The surface to picture lay on a lysozyme from Bacteroidota, and it stretched from a group of helices across to a patch of strands and loops. It offered exposed proline, leucine, isoleucine and tyrosine side chains, with charged residues scattered among them. A minibinder of 64 residues covered it with two helices.

The target had this sequence: MKINNLNAMEITQLDQAGLNLIKQFEGCILHPYLDQVGIPTIGFGQTYYPATGKKVTMQDPAITQQQADDMFLVMLKPYELAVYSTTRDDITQNNFNALVSLTYNIGTAGYKTSTVHRLVNEGISDERLQAAFLMWNKAGGKVNQGLVNRRKKEYQVYIS

The binder started out as: SEEEEIAAELREVEELPLDLLEDFARMMEKNHGSPDAEPTASEKEILAAVYLQRAMLVYRVLAR

Folding the sequences together gives this model.
Amino acid sequence: MKINNLNAMEITQLDQAGLNLIKQFEGCILHPYLDQVGIPTIGFGQTYYPATGKKVTMQDPAITQQQADDMFLVMLKPYELAVYSTTRDDITQNNFNALVSLTYNIGTAGYKTSTVHRLVNEGISDERLQAAFLMWNKAGGKVNQGLVNRRKKEYQVYIS
Amino acid sequence: SEEEEIAAELREVEELPLDLLEDFARMMEKNHGSPDAEPTASEKEILAAVYLQRAMLVYRVLAR
């Protein structure tokens, strides 16, 4: 028996809770600024506007939070794709949200080669998976407490 | 060295789009049973986002 939308579609995109999870870890600046290498940037780290394909310039006007969120959702699509296309089809929305949050932080290649990816695909969700999340805890070669805290939150979302 | 660092970054930028295009083909196989199917509008938006991400990565490498 077919069930409309819920059974016709696998989990392929973040819901609002997933977006909110990622937003709490990512800075958002609603006016143009120069990033660490001098590139004009806006919102959640965009250097181009997805709607027009134009580069951000320092003379561009401020944007609203809604505009930043809309652009962020476009920016997140490659990460959703990497999780959806390489992860088993029967994960929950909470599983998906946590994995996209991790993947955005460590990169799509990082996710696909990670112990997290392997354990998730094996159906493992216990302390072994928690330890696998926590392996991604370094910035500049040193353990970073912010990343430790992020991994813990992402695992709690995963199992919730 | 700076040259070695830039070369490593450019190799990463070249490899990332190919990995994501493989992910896209995998999605098309899952969704339509064929990588040759015509993408839906939403699938085309995903592909456009992949190319946008590449453009952003290239921009950052060349600015360094």

Every structure and every effect on binding here came from computation, so take them as plausible estimates that were never measured. Each design made one change to the best binder so far, which I will call the reference. At first, that was the starting sequence.

We begin with A49P, in the binder's second helix, where Ala49 nestled against the target's Val74, Lys77 and Pro78. The variant showed greatly reduced predicted binding. It could not be placed reliably on the target, so there were no new contacts to read. Proline lacks the backbone NH that a helix needs for hydrogen bonding, and it probably distorted this one.

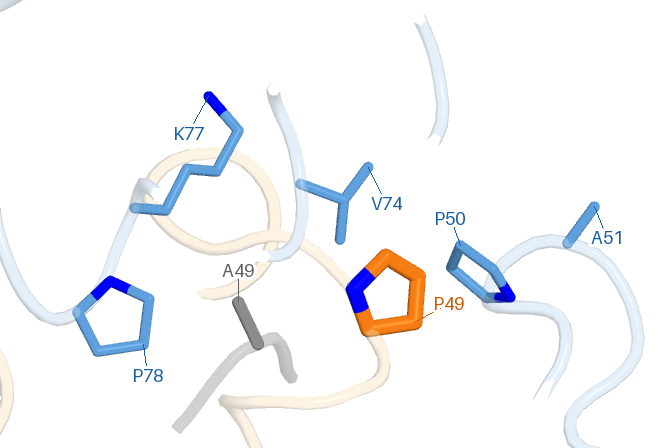
A49P is overlaid on the reference pose near the target's Val74, Lys77 and Pro78, with the old side chain in gray, the new one in orange and target residues in blue. These views use one predicted model apiece and draw its polar contacts as dashes; a bond that most other predictions lack is treated as absent in the text.

F24W enlarged a ring in the binder's first helix, where Phe24 only grazed the target's Leu81. The predicted consequence for complex formation was essentially nil. Tryptophan did settle against Leu81, but the fuller contact apparently added little, and phenylalanine stayed.

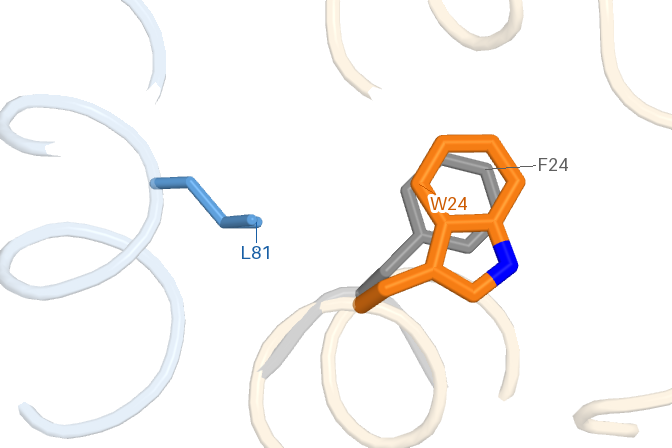
F24W is shown beside the target's Leu81.

D23I removed a charge from the same helix. The binder's Asp23 had leaned on the target's Leu81 and Lys112, forming a salt bridge with the lysine. The computed result was much weaker binding. Isoleucine touched the target's Leu81 and Ala82, but the bridge was gone. The binder's Asp19 picked up Lys112 and a hydrogen bond to the target's Thr108, while the binder's Arg26 ended up near that lysine, positive beside positive. Hydrophobic contact seemed a poor substitute for the original charge pair.

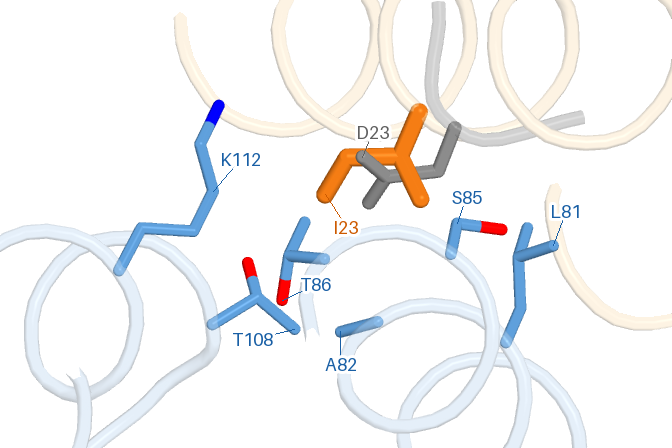
D23I is shown with the target's Leu81, Ala82, Thr108 and Lys112.

D23T put a small, neutral, polar residue in place of that same bridging aspartate. This variant showed sharply reduced binding in the prediction. Threonine kept only the target's Leu81, and the binder's Arg26 left the target's Ser85. Again the binder's Asp19 paired with the target's Lys112 without making up the loss. Both replacements suggested that the negative charge was needed at position 23 itself.

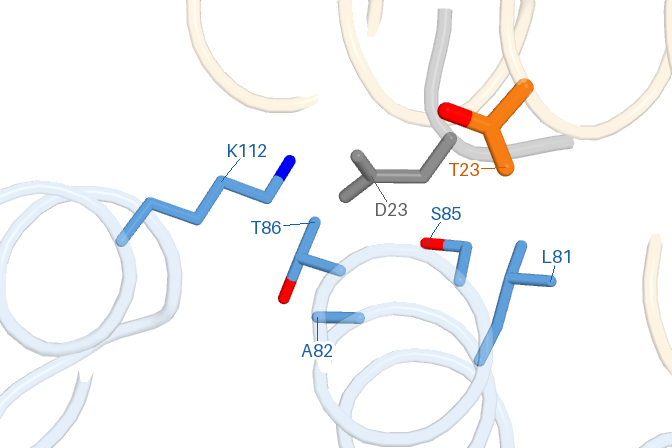
D23T is shown with the target's Leu81, Ser85 and Lys112.

Y59L took us to the second helix, where the binder's Tyr59 spread across the target's Ile39, Thr47, Tyr48 and Lys55. For complex formation, the modelled consequence was a loss. Leucine held on to Ile39 alone, presumably because it lacked the reach and broad face of the aromatic ring.

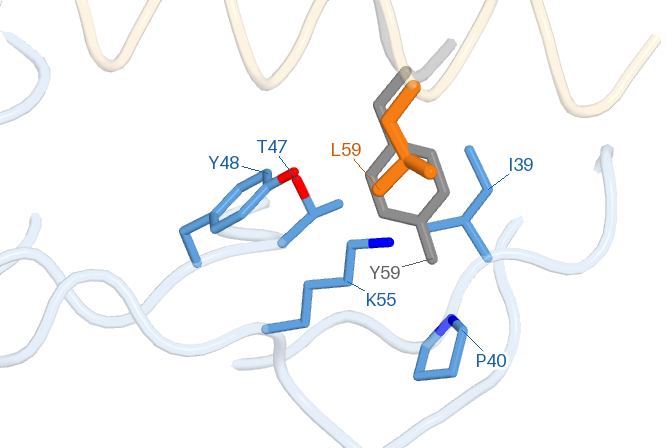
Y59L appears among the target's Ile39, Thr47, Tyr48 and Lys55.

L20I swapped one isomer for another in the first helix, where the binder's Leu20 rested on the target's Pro78 and Thr108. Computed binding was about the same. Isoleucine kept Pro78 and let go of Thr108. The binder's Ala49 also slipped off Pro78, while its Asp19 gained the bridge to the target's Lys112. These shifts may have balanced out, and the reference kept leucine.

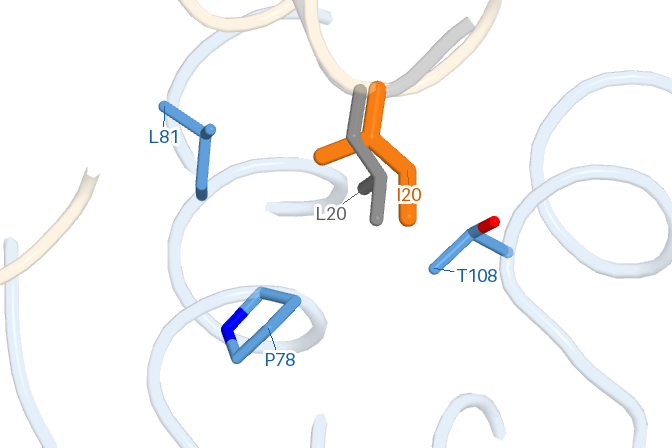
L20I appears with the target's Pro78, Leu81 and Thr108.

R60N came late in the second helix, where the binder's Arg60 formed a salt bridge with the target's Asp35 and lay against its Ile39. The variant showed reduced predicted binding. Asparagine still touched Ile39 and found a hydrogen bond to the target's Thr47, while the binder's Ala55 lost the target's Tyr48. A neutral hydrogen bond probably could not repay the missing salt bridge.

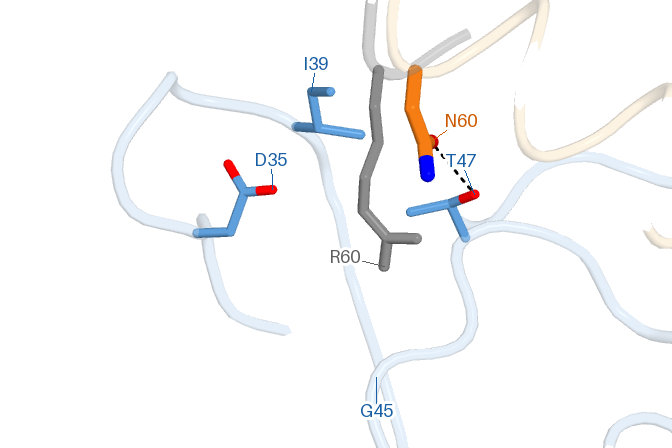
R60N is drawn with the target's Asp35, Ile39 and Thr47.

M27Y introduced a ring in the first helix, where the binder's Met27 lay against the target's Leu81 and Tyr84. It made no real difference to predicted complex formation. Tyrosine touched the same two residues, so either side chain seemed able to cover this patch. Methionine remained in the reference.

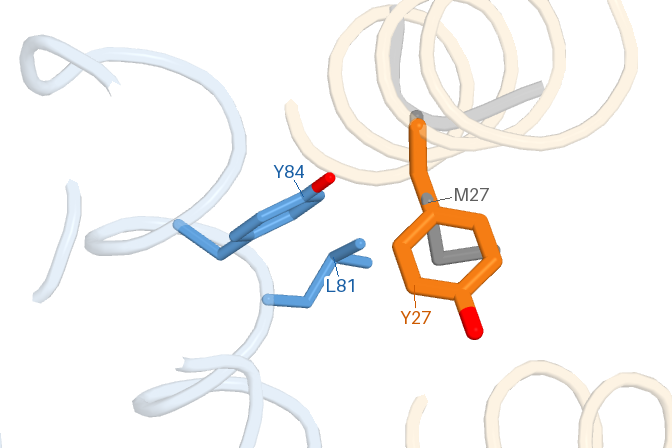
M27Y is drawn beside the target's Leu81 and Tyr84.

L20W returned to the binder's leucine on the target's Pro78 and Thr108, this time with much more bulk. The computation gave roughly unaltered binding. Tryptophan kept both contacts and hydrogen bonded to Thr108, and the binder's Asp19 engaged the target's Thr108 and Lys112. Among the losses elsewhere, however, was the hydrogen bond from the binder's Gln53 to the target's Tyr79. It looked like an even trade, and the change was not kept.

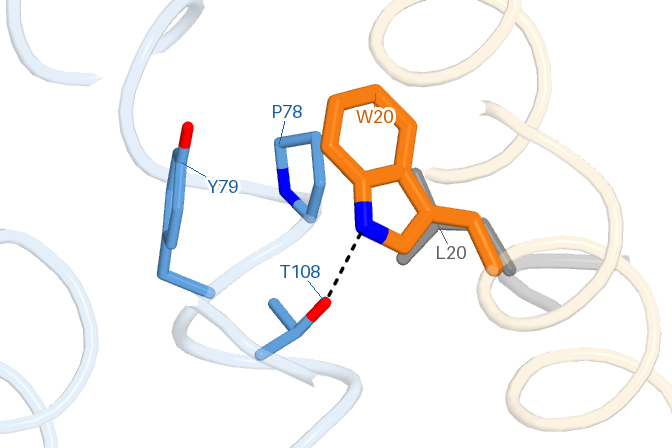
L20W is shown with the target's Pro78, Tyr79 and Thr108.

L20E placed a negative charge where that leucine met the target's Pro78 and Thr108. The variant showed far poorer predicted binding, and no trustworthy bound arrangement emerged. Since isoleucine and tryptophan had both been tolerated, my reading is that the position needed a hydrophobic side chain. A carboxylate would give up water there and get little back from a proline ring.

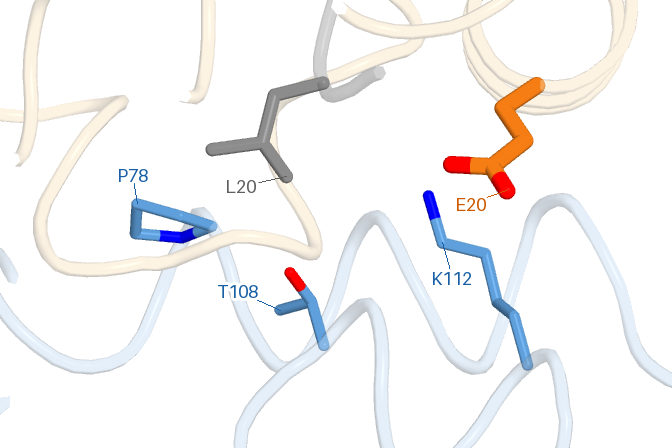
L20E is overlaid on the reference pose near the target's Pro78, Thr108 and Lys112.

V50A trimmed the binder's Val50, which met the target's Pro78 from the second helix. The predicted consequence for the complex was a large loss. Alanine still touched Pro78, but the binder's Leu20 and Ala49 both came away from it, even as its Gln53 gained packing against the target's Met75 and Tyr79. Valine's two extra carbons may have supported the whole cluster around the proline.

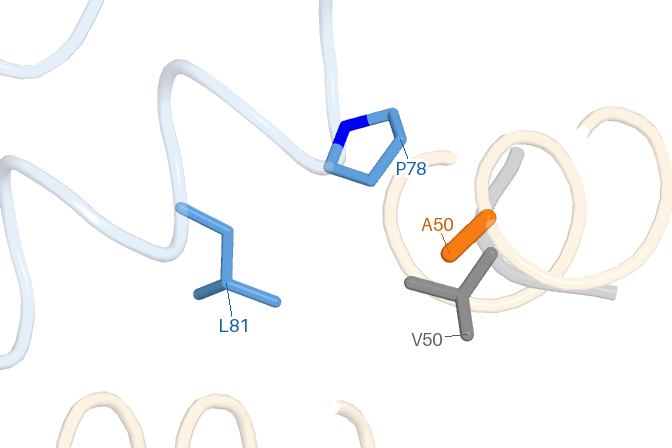
V50A is shown beside the target's Pro78 and Leu81.

I46W added bulk one turn earlier, where the binder's Ile46 touched the target's Leu81. Computed binding came out much weaker. Tryptophan kept Leu81 and also reached the target's Thr12, Lys77 and Tyr84, while the binder's Arg26 drew close to the like charge of the target's Lys112. Perhaps the large ring strained the fit. Notice that touching more of the target did not guarantee a better design.

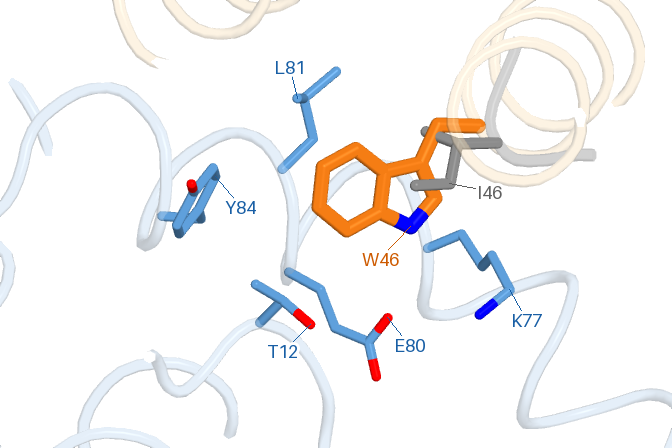
I46W appears among the target's Thr12, Lys77, Leu81 and Tyr84.

A63L enlarged the binder's Ala63, which sat on the target's Ile39 at the end of the second helix. The variant showed reduced binding in the model. Leucine touched that same isoleucine, and the contacts offered no explanation for the drop.

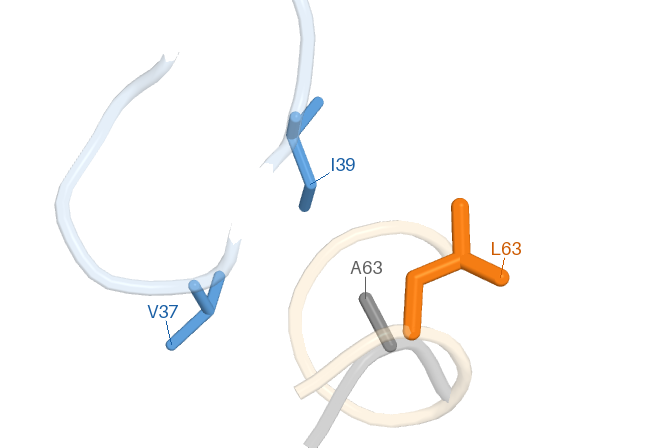
A63L appears with the target's Val37 and Ile39.

A49V revisited the binder's alanine against the target's Val74, Lys77 and Pro78. The expected effect on complex formation was a loss. Valine kept those partners and added the target's Met75, which the binder's Leu52 and Met56 now touched too. Valine is bulkier than alanine and less comfortable in a helix, so, taken with the proline result, this suggested a site suited to a small helix former.

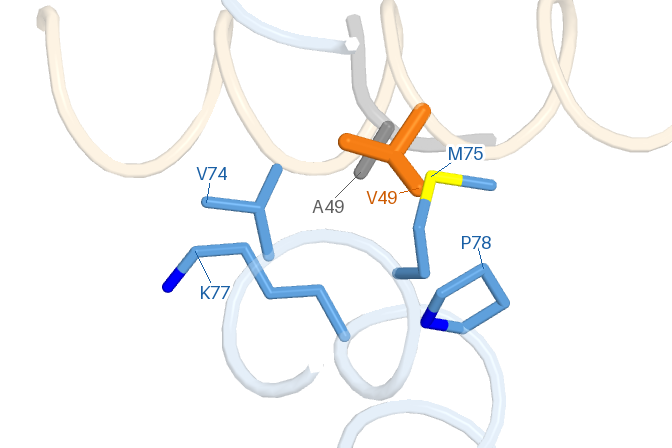
A49V is drawn with the target's Val74, Met75, Lys77 and Pro78.

L52V shortened the binder's Leu52, which reached from the second helix to Tyr48 and Pro50 in a target loop. The calculation gave much weaker binding. Valine just brushed Tyr48 and missed Pro50 altogether, so it was probably too short to span the gap.

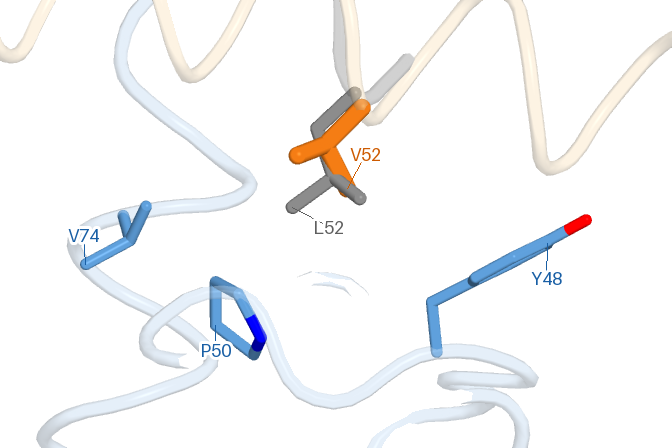
L52V is drawn with the target's Tyr48, Pro50 and Val74.

N31R put a long, positive side chain in the first helix, where the binder's Asn31 had hydrogen bonded to the target's Tyr84. The variant showed improved predicted binding and became the new reference. Arginine gave up the hydrogen bond and only skimmed the target's Glu10, Thr12 and Tyr84. The binder's Asp19 bridged to the target's Lys112, but that had also happened in poorer designs. Attraction to Glu10 may have helped, though such light contacts left the reason uncertain.

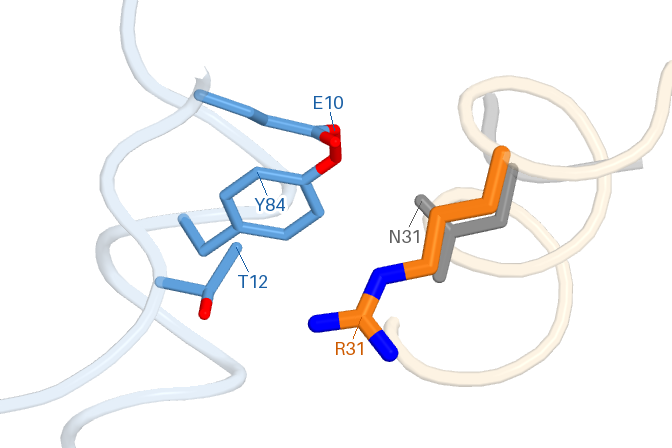
N31R is shown with the target's Glu10, Thr12 and Tyr84.

With N31R carried forward, L52A cut back the binder's leucine on the target's Tyr48 and Pro50. The consequence for modelled complex formation was a loss. Alanine retained only Tyr48, the binder's Ala55 and Tyr59 both lost that tyrosine, and its Asp19 parted from the target's Lys112. Leucine appeared to help seat its neighbours as well as itself.

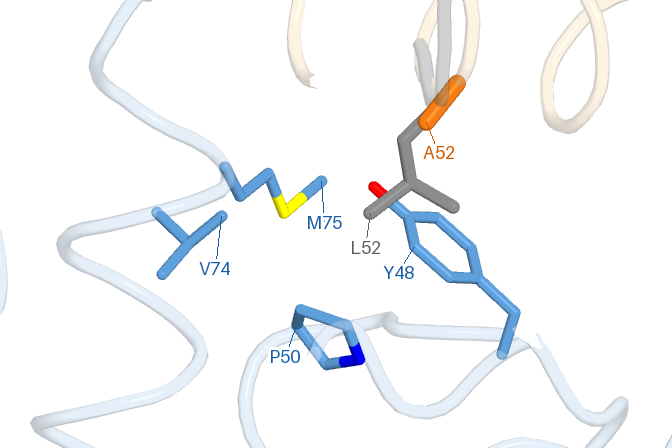
L52A is shown with the target's Tyr48, Pro50, Val74 and Met75.

L52N offered the target's Tyr48 and Pro50 a polar side chain, similar in shape to the leucine they had touched. Computed binding was weaker than for the reference. Asparagine met Tyr48 but missed Pro50. The binder's Ala55 and Met56 left Tyr48, the methionine picking up the target's Thr47, and the binder's Asp19 lost its bridge again. Every replacement here had given up Pro50, which pointed to a need for leucine's hydrophobic reach.

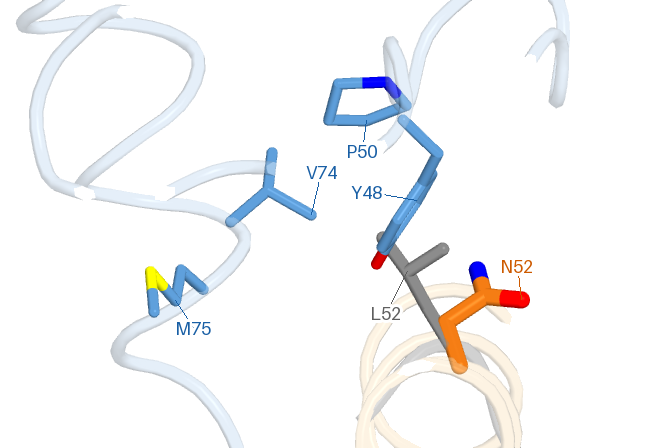
L52N appears with the target's Tyr48, Pro50, Val74 and Met75.

P17F changed the binder's Pro17, a residue in the first helix that made no lasting contact with the target. The variant showed improved predicted binding and took over as the reference. Phenylalanine made no lasting contact either, and the binder's Lys30 lost a hydrogen bond to the backbone of the target's Thr87, so the contacts did not explain the gain. Replacing proline may have steadied the helix, or the ring may have improved the binder's own packing.

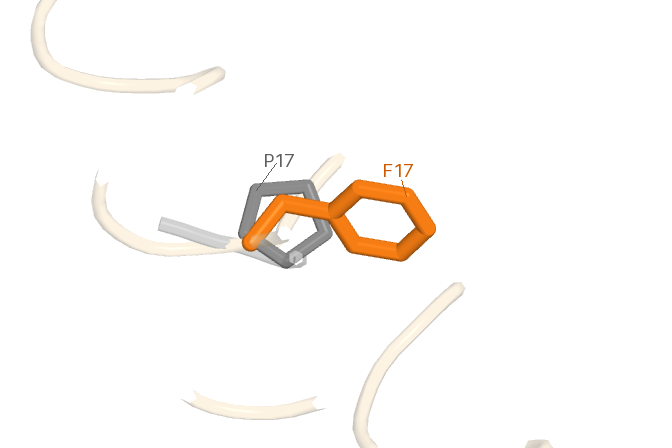
P17F is shown with no target residue near enough to be drawn.

That made N31R/P17F the best design overall, with far better predicted binding than the starting binder. Its interface was modelled with confidence, and in it the binder's Arg31 formed a salt bridge with the target's Glu10.

Its sequence was: SEEEEIAAELREVEELFLDLLEDFARMMEKRHGSPDAEPTASEKEILAAVYLQRAMLVYRVLAR

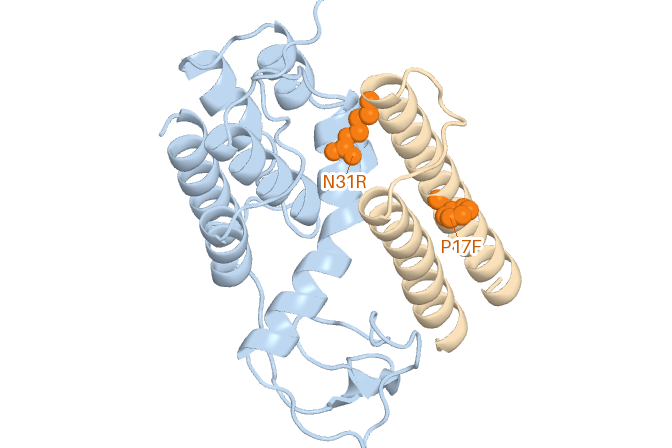
The whole final complex is shown with the target in pale blue, the binder in pale orange and the N31R/P17F side chains as orange spheres.

So what did this target want from a binder? The predictions favored a closely fitted hydrophobic core around the target's Pro78 and Leu81, supplied by the binder's Leu20, Ile46, Ala49 and Val50. Position 20 accepted other hydrophobic shapes, and positions 24 and 27 took larger aromatic side chains without benefit. Toward the target's strands and loops, the predictions favored reach, with leucine at binder position 52 for the target's Tyr48 and Pro50, and a broad tyrosine at binder position 59.

Around that core they favored complementary charges: the binder's Asp23 for the target's Lys112, its Arg60 for the target's Asp35, and its Arg31, plausibly for the target's Glu10. Away from direct contact, they preferred phenylalanine to proline at binder position 17.

The things to avoid in the binder, by these predictions, were an acid at 20, proline at 49, losing the charge at 23 or 60, smaller side chains at 50, 52 or 59, and extra bulk at 46, 49 or 63, even where it bought more contact with the target.